The target was kinesin light chain from leotiomyceta.

Target sequence: MYNLASTYRNQGRWKEAEELDMKVMETRKQVLGPEHPSTLNGMHNLAYTLKQLGKIPDALTLIKKCADLRNKVLGLDHPDAISSSNALSDWETAVSHLLENQKQTTNFSGHPSSPANAHSCRSSN

Starting minibinder: QSERSPREAKEDRIKEKIVEIYLRFIMFPMMLKEKKGDDDDDDELRKFYRNMLSNLSDEELRLLRKIYKQMGDDEDSDIVKDVMKEILKKRAQ

A model of the two together, with the target as the first chain:
């Protein structure tokens, strides 16, 4: 019961998590204010759930707003501010890779190659 | 940093406590009951809320009622609303 929305997220039940995350964030916003740290926690969680649901533009908009507010309210060195800024950076990077792959696949007029397992990750990360 | 007064910080802590009670014990169960459409546990739910909400001060209960109304879940046959009203009425006697 404590952190029910977190339990839904951990179980991969993103649609149920979205409903709870939205209500949590809106309740905190109305009662505690839009810049309250608990409200910003709600924004971060909702943004993550939106990302998992594939609602990428909405997720990016919300995580950027959350990161900006956390930086302003908590400071750039606060762990929660760093967490939101890292999420924004990671999600922007993922979108950039998708756009690069899309350009690559549309560039090929006589498409014979199927790199089915060429990216099975022997990456040197 | 925040320029919040000590009084505002204390009020903020109380608001945060009551918001969490609203979300965990009132809003979430209401959403689950609506999805199931079943009401076979109304007596146990009423008993649960009497026990839990009786531990709140009058000030805390009035704040919880304000949050409840503010969030727009103002149905006539709401168990939680009825229990809050019963507790406050009993304390006024």
């Amino acid at each position: 019961m404590y952190n029910l929305a977190s339990t839904y997220r951990n179980q991969g039940r993103w649609k149920e998590a979205e409903e709870l995350d939205m209500k949590v964030m809106e309740t905190r916003k109305q009662v505690l204010g839009p810049e309250h740290p608990s409200t910003l926690n709600g924004m971060h969680n909702l943004a993550y759930t939106l990302k998992q649901l594939g609602k990428i533009p909405d997720a990016l908009t919300l995580i950027k707003k959350c990161a900006d507010l956390r930086n302003k309210v908590l400071g750039l060195d606060h762990p929660d501010a760093i967490s939101s800024s890292n999420a924004l950076s990671d999600w922007e990077t993922a979108v950039s890779h998708l756009l690069e792959n899309q350009k690559q696949t549309t560039n090929f007029s006589g498409h014979p190659s199927s790199p089915a397992n060429a990216h099975s990750c022997r990456s040197s990360n | 940093q925040s320029e919040r007064s000590p009084r505002e910080a204390k009020e903020d802590r109380i608001k945060e406590k009551i918001v969490e009670i609203y979300l965990r014990f009132i809003m979430f169960p209401m959403m689950l009951k609506e999805k199931k459409g079943d009401d076979d546990d109304d007596d146990e739910l009423r008993k649960f809320y009497r026990n839990m909400l009786s531990n709140l001060s009058d000030e805390e209960l009035r704040l919880l009622r304000k949050i409840y109304k503010q969030m727009g879940d103002d149905e006539d046959s709401d168990i939680v609303k009825d229990v809050m009203k019963e507790i406050l009425k009993k304390r006024a006697q």

All structures and effects on binding described here were computed by a model, and none was measured.

The first step changed aspartate 12 to methionine in the binder's first helix, where Asp12 had rested against the target's His36 and hydrogen-bonded to it. The variant was predicted to bind more tightly and became the incumbent. Met12 only grazed the target's Leu32 and His36, and the binder's Glu16 lost a hydrogen bond to target Ser38. These contacts did not explain the gain, though shedding a charge beside a leucine may have helped.

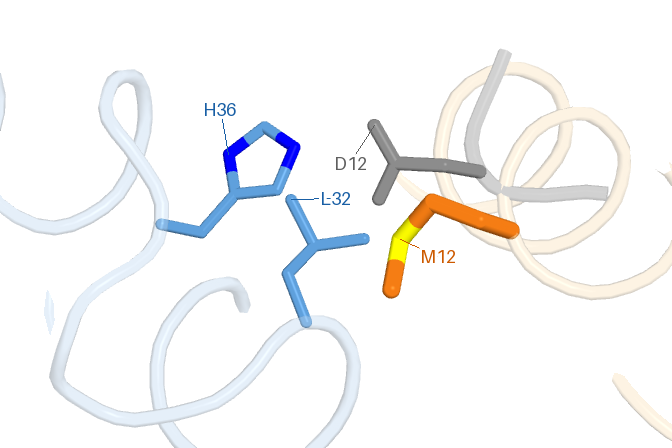
Aspartate 12 to methionine near target Leu32 and His36, with the old side chain in gray, the new one in orange and target residues in blue. The close-ups each come from a single predicted structure, whose polar contacts are dashed; some don't hold up in repeat predictions, and the text doesn't count them.

Step 2 changed leucine 23 to arginine. Leu23, further along the same helix, had packed against Val24 and Thr27 of the target. Predicted binding was far weaker, and the model could not place the binder with confidence. A long, charged side chain was probably a poor fit for this largely nonpolar stretch of target helix.

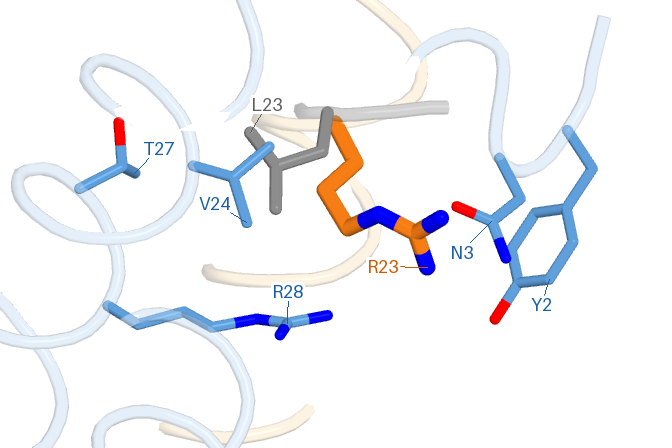
Leucine 23 to arginine, with the variant laid onto the earlier pose near target Val24, Thr27 and Arg28.

Next door, arginine 24 to proline replaced a residue that had only brushed the target's Tyr2. This design was predicted to bind much more weakly. Pro24 still brushed Tyr2, but the pose shifted, separating binder Phe28 from target Val24 and binder Met31 from target Glu19 and Leu20. Proline cannot donate a backbone hydrogen bond, so it probably distorted the helix carrying most of the interface.

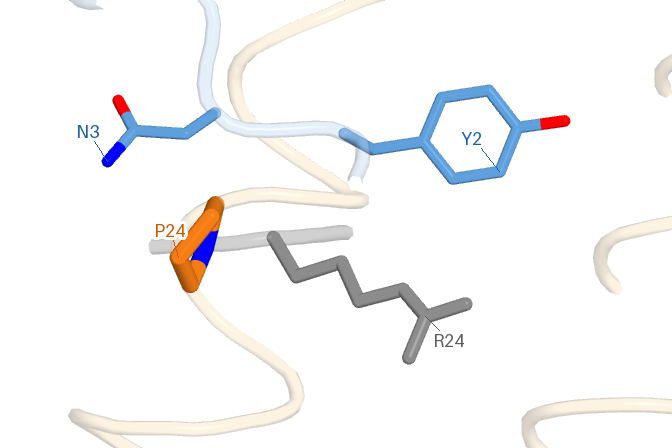
Arginine 24 to proline, beside target Tyr2 and Asn3.

Step 4 changed isoleucine 67 to valine in the third helix, where Ile67 had leaned on the target's Val31. Predicted binding was essentially unchanged, and the incumbent stayed. Val67 kept the contact, suggesting that a slightly shorter branched, nonpolar side chain could do the same job.

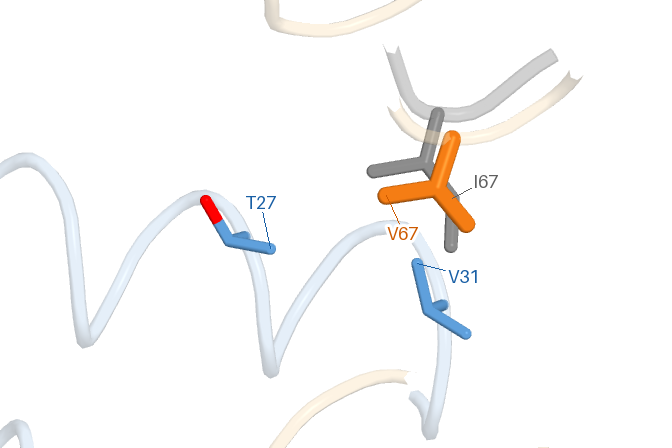
Isoleucine 67 to valine, near target Thr27 and Val31.

Back in the first helix, phenylalanine 28 to leucine removed a ring that had lain against the target's Leu20 and Val24. The variant was predicted to bind about as tightly as the incumbent and was not kept. Leu28 touched the target's Leu4 and Leu20, while the binder's Val19 picked up target Arg28. This greasy patch apparently had no particular need for an aromatic partner.

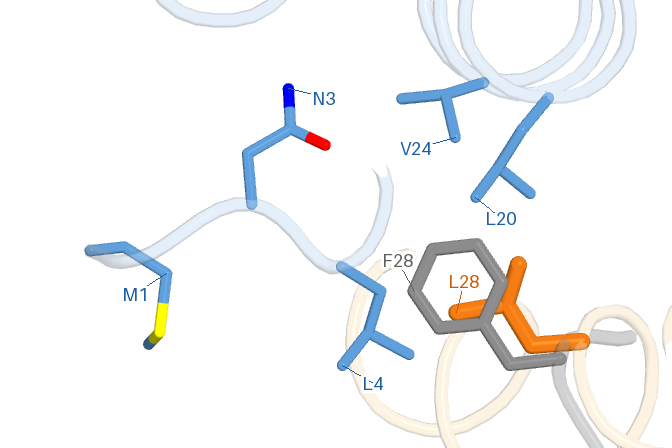
Phenylalanine 28 to leucine, among target residues including Leu4, Leu20 and Val24.

Step 6 changed valine 19 to leucine. Val19 had nestled against Val31 and Leu32 of the target. The design was predicted to bind far more weakly, and no reliable pose emerged. Since both side chains are hydrophobic, shape was the likely cause: leucine reaches farther and branches later, and there may have been no room for it.

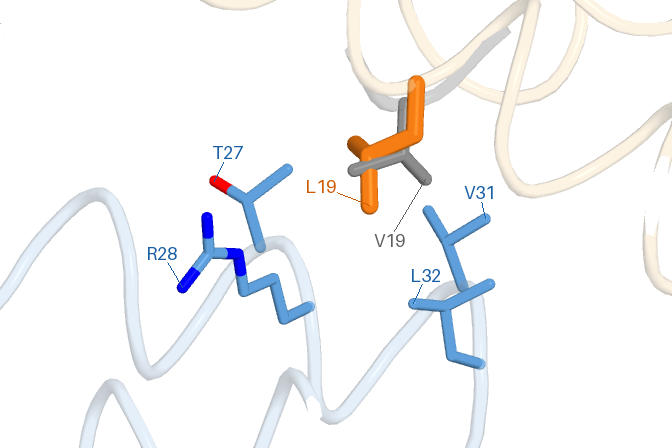
Valine 19 to leucine, with target Thr27, Arg28, Val31 and Leu32.

Methionine 27 to valine came next, at a position that had packed against the target's Lys23. It made no real difference to predicted binding and was dropped. Val27 still reached Lys23, so the length of methionine seemed unnecessary for that contact.

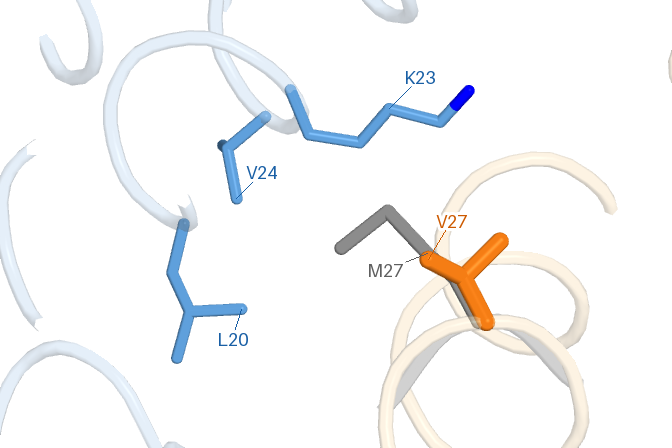
Methionine 27 to valine, near target Leu20, Lys23 and Val24.

Step 8 changed glutamate 16 to serine. Glu16 had both hydrogen-bonded to and packed against His36, in a target loop. The model predicted weaker binding. Ser16 preserved a hydrogen bond to the histidine but lost the packing, which suggested that glutamate's longer side chain, and perhaps its charge, contributed beyond the bond itself.

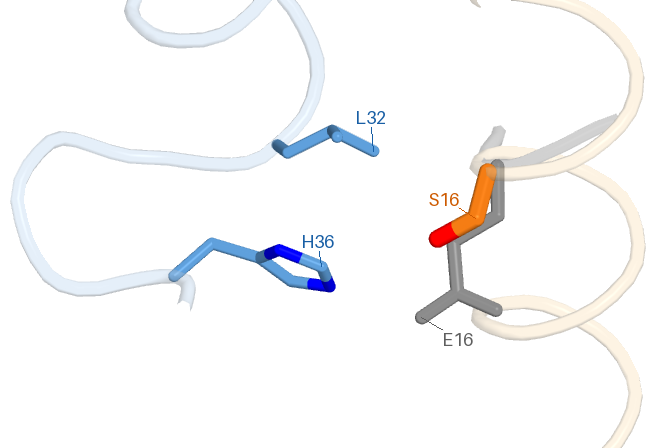
Glutamate 16 to serine, beside target Leu32 and His36.

In step 9, lysine 15 to arginine exchanged one basic residue for another where Lys15 had lain against the target's Val31. The variant was predicted to bind much as the incumbent did and was set aside. Arg15 kept the packing and added a hydrogen bond to the backbone of Val31. That bond may have been worth little because water could serve the same backbone group equally well.

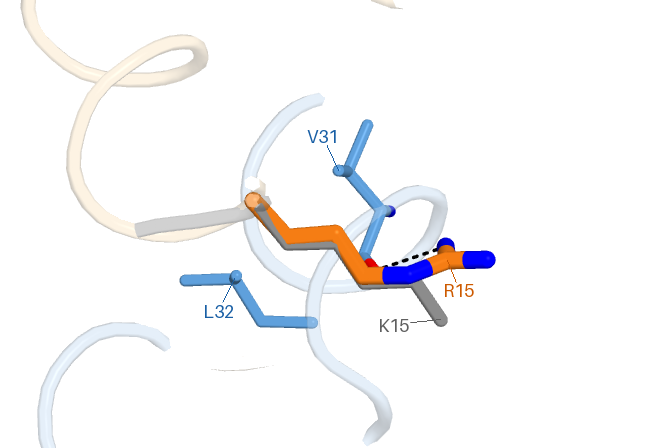
Lysine 15 to arginine, beside target Val31 and Leu32.

Step 10 combined valine 19 to alanine with isoleucine 67 to valine. Both original residues had touched the target's Val31, and Val19 had also touched Leu32. Together the changes were predicted to weaken binding. Ala19 and Val67 retained those partners, presumably over less surface. Because Val67 alone had been neutral, Ala19 was the likelier cause, although trimming both sides of Val31 may have compounded the loss. With leucine also disfavored, position 19 appeared closely matched to valine's size.

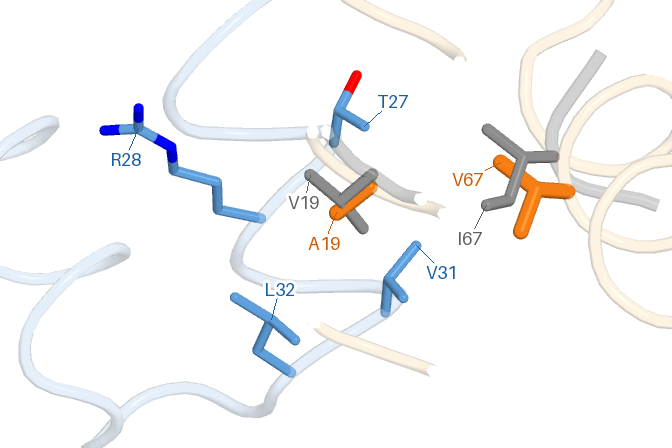
Valine 19 to alanine and isoleucine 67 to valine, with target Thr27, Arg28, Val31 and Leu32.

Step 11 paired arginine 4 to proline with methionine 27 to alanine. Arg4, in a loop near the binder's N-terminus, had made no lasting contact with the target, while Met27 had packed against target Lys23. The pair was predicted to bind more tightly, and both changes entered the incumbent. Pro4 stayed clear of the target, Ala27 still touched Lys23, and the binder's Leu23 now reached that lysine too. A small, helix-favoring alanine may have let the surfaces settle together, or proline may have stiffened the loop. Neither was tested alone, so the credit could not be assigned.

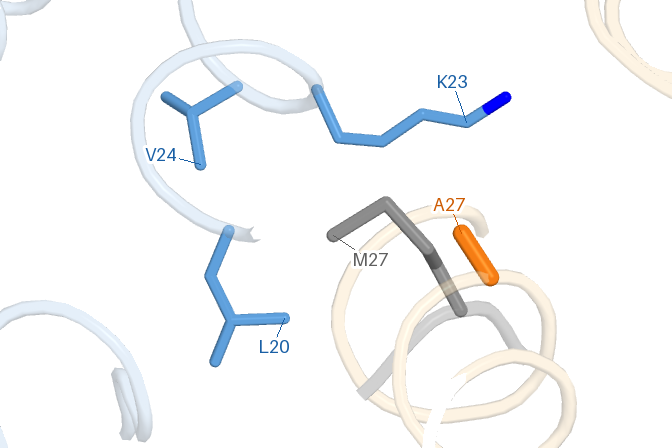
Methionine 27 to alanine, near target Leu20, Lys23 and Val24.

Step 12 changed methionine 71 to glutamine in the third helix. Met71 had packed against the target's Glu26, Thr27 and Gln30, and had a backbone hydrogen bond with target Lys23. Predicted binding stayed level, so the methionine remained. Gln71 hydrogen-bonded to Lys23 and Gln30 but gave up the packing. On this polar part of the target, the two kinds of contact seemed to be an even trade.

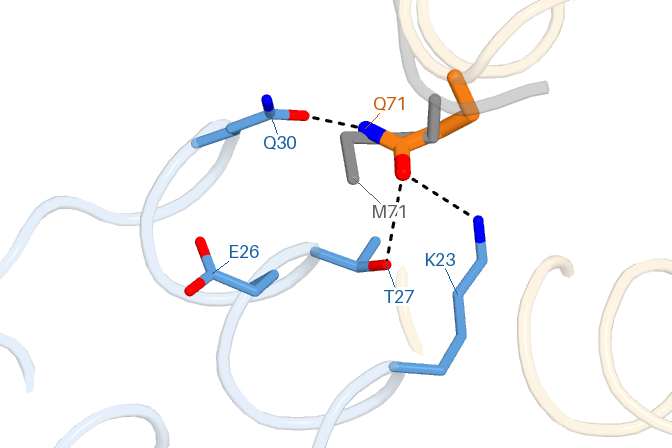
Methionine 71 to glutamine, with target Lys23, Glu26, Thr27 and Gln30.

Step 13 made two changes, methionine 12 to serine and arginine 24 to leucine. In the incumbent, Met12 had packed against target His36 and Arg24 against target Tyr2. The design was predicted to bind about equally well and was not adopted. Ser12 scarcely reached His36, and Leu24 had no consistent partner. The binder's Tyr22 and Ile26 engaged target Lys23 and its Met30 met target Leu4, while its Ala27 lost Lys23 and its Phe28 lost Leu4 and Leu20. Gains and losses may have cancelled, but neither Met12 nor Arg24 looked essential. That fitted the idea that Pro24 had done its harm through the backbone.

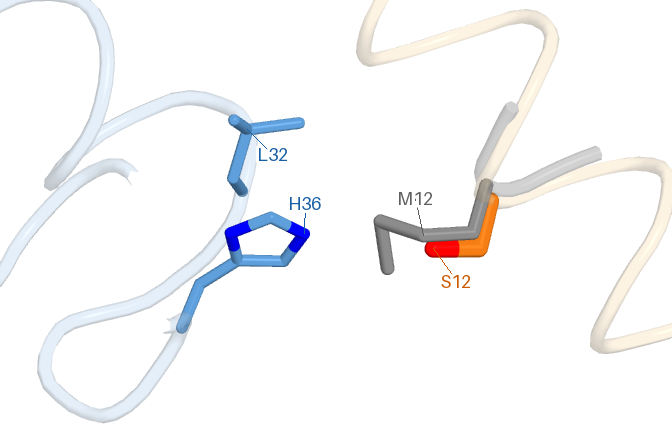
Methionine 12 to serine, near target Leu32 and His36.

Step 14 joined methionine 12 to tyrosine with lysine 15 to glutamate, at positions that had packed against the target's His36 and Val31, respectively. This combination was predicted to bind more weakly. Tyr12 maintained the contact with His36, whereas Glu15 only skimmed Val31 and Leu32. A shorter, acidic side chain may have covered Val31 less well than lysine or arginine, but the bulky tyrosine could also have been responsible.

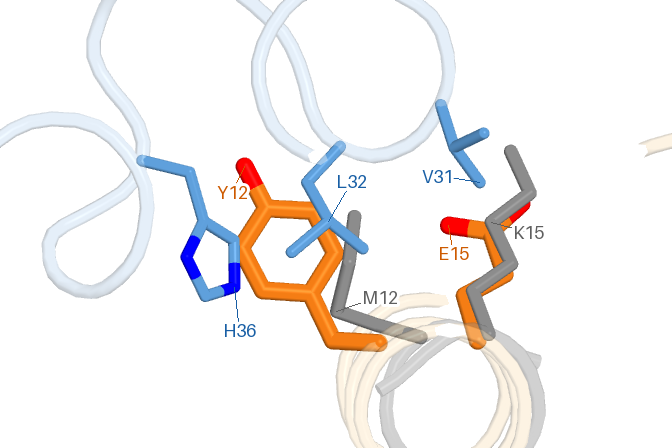
Methionine 12 to tyrosine and lysine 15 to glutamate, with target Val31, Leu32 and His36.

Isoleucine 67 to glutamine, in step 15, put a polar group where Ile67 had packed against target Val31. Weaker binding was predicted. Gln67 hardly touched the valine, and although the binder's Met71 gained contact with it, that did not make up the difference. Taken with the tolerated Val67, this suggested that the site needed a nonpolar side chain.

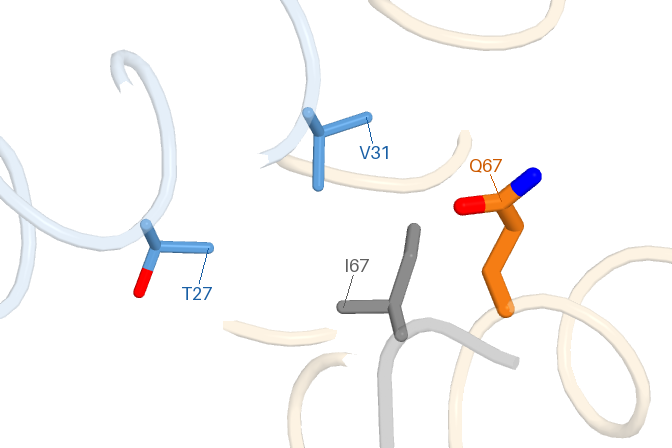
Isoleucine 67 to glutamine, near target Thr27 and Val31.

Step 16 changed phenylalanine 25 to methionine. Phe25 sat in the first helix but had no persistent contact with the target. The variant was predicted to bind more tightly and took over as the incumbent. Met25 made no steady contact either, yet the pose moved. The binder's Tyr22 gained a hydrogen bond to target Lys23, its Met30 packed against target Leu4, and its Glu34 hydrogen-bonded to target Tyr8. Meanwhile, its Leu23 and Ala27 lost Lys23 and its Phe28 lost Leu4. The effect was presumably indirect, perhaps through repacking within the binder that altered how the helix lay on the target.

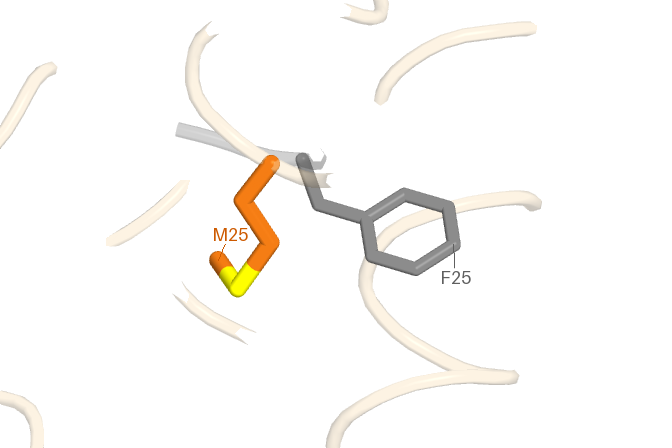
Phenylalanine 25 to methionine, with no target residue near enough to be drawn.

Step 17 changed glutamate 34 to lysine. Besides its hydrogen bond to target Tyr8, Glu34 had formed a salt bridge with Arg13 in a target loop. Predicted binding was about the same, and the incumbent was retained. Lys34 found no stable partner, the binder's Met30 left target Leu4, and its Leu23 regained target Lys23. The polar pairings of Glu34 probably contributed little, as is common for those exposed at an interface's rim.

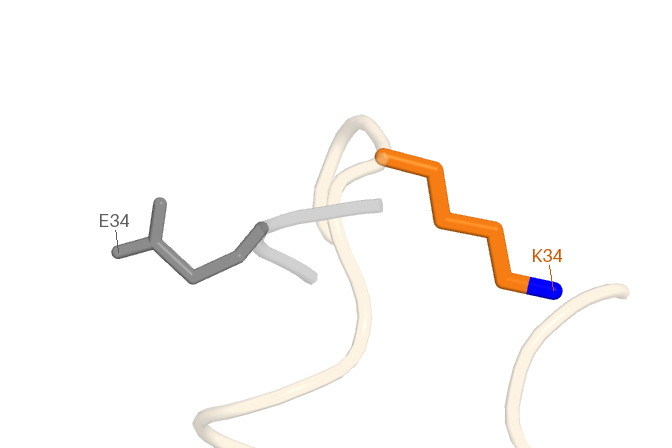
Glutamate 34 to lysine, with the old binder laid onto the new pose and no target residue near enough to be drawn.

The best design was the one from step 16, which had a confidently modelled interface and was predicted to bind far more tightly than the start. It carried arginine 4 to proline, aspartate 12 to methionine, phenylalanine 25 to methionine and methionine 27 to alanine.

Final sequence: QSEPSPREAKEMRIKEKIVEIYLRMIAFPMMLKEKKGDDDDDDELRKFYRNMLSNLSDEELRLLRKIYKQMGDDEDSDIVKDVMKEILKKRAQ

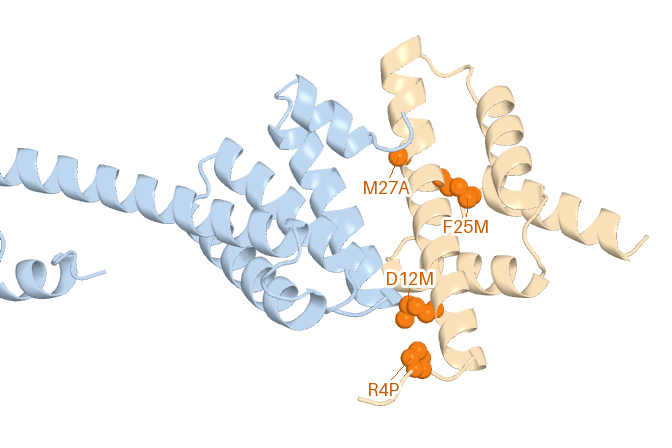
The whole final complex, with the target in pale blue, the binder in pale orange and side chains that differ from the start as orange spheres.

The predictions favored a binder that laid an unbroken helix across the target's Val24, Thr27, Val31 and Leu32. Binder positions 19 and 23 appeared to carry this core, with valine preferred at 19 over a larger or smaller residue, and leucine at 23 strongly preferred over arginine. Covering target Val31 also favored isoleucine or valine at binder position 67, and lysine or arginine served equally at 15. Toward target His36, the model preferred glutamate to serine at binder position 16 and methionine to aspartate at 12.

Binder Glu20 formed a salt bridge with target Arg28, and Tyr22, Ile26 and Asp73 gathered around target Lys23, but none of these was varied. Binder positions 27, 28, 34 and 71 tolerated substitution, and extra hydrogen bonds from 15 or 71 brought no predicted gain. Away from the target, methionine was favored over phenylalanine at 25. The predictions argued most strongly against extra bulk at 19, arginine at 23 and proline within the first helix, and also against a polar residue at 67.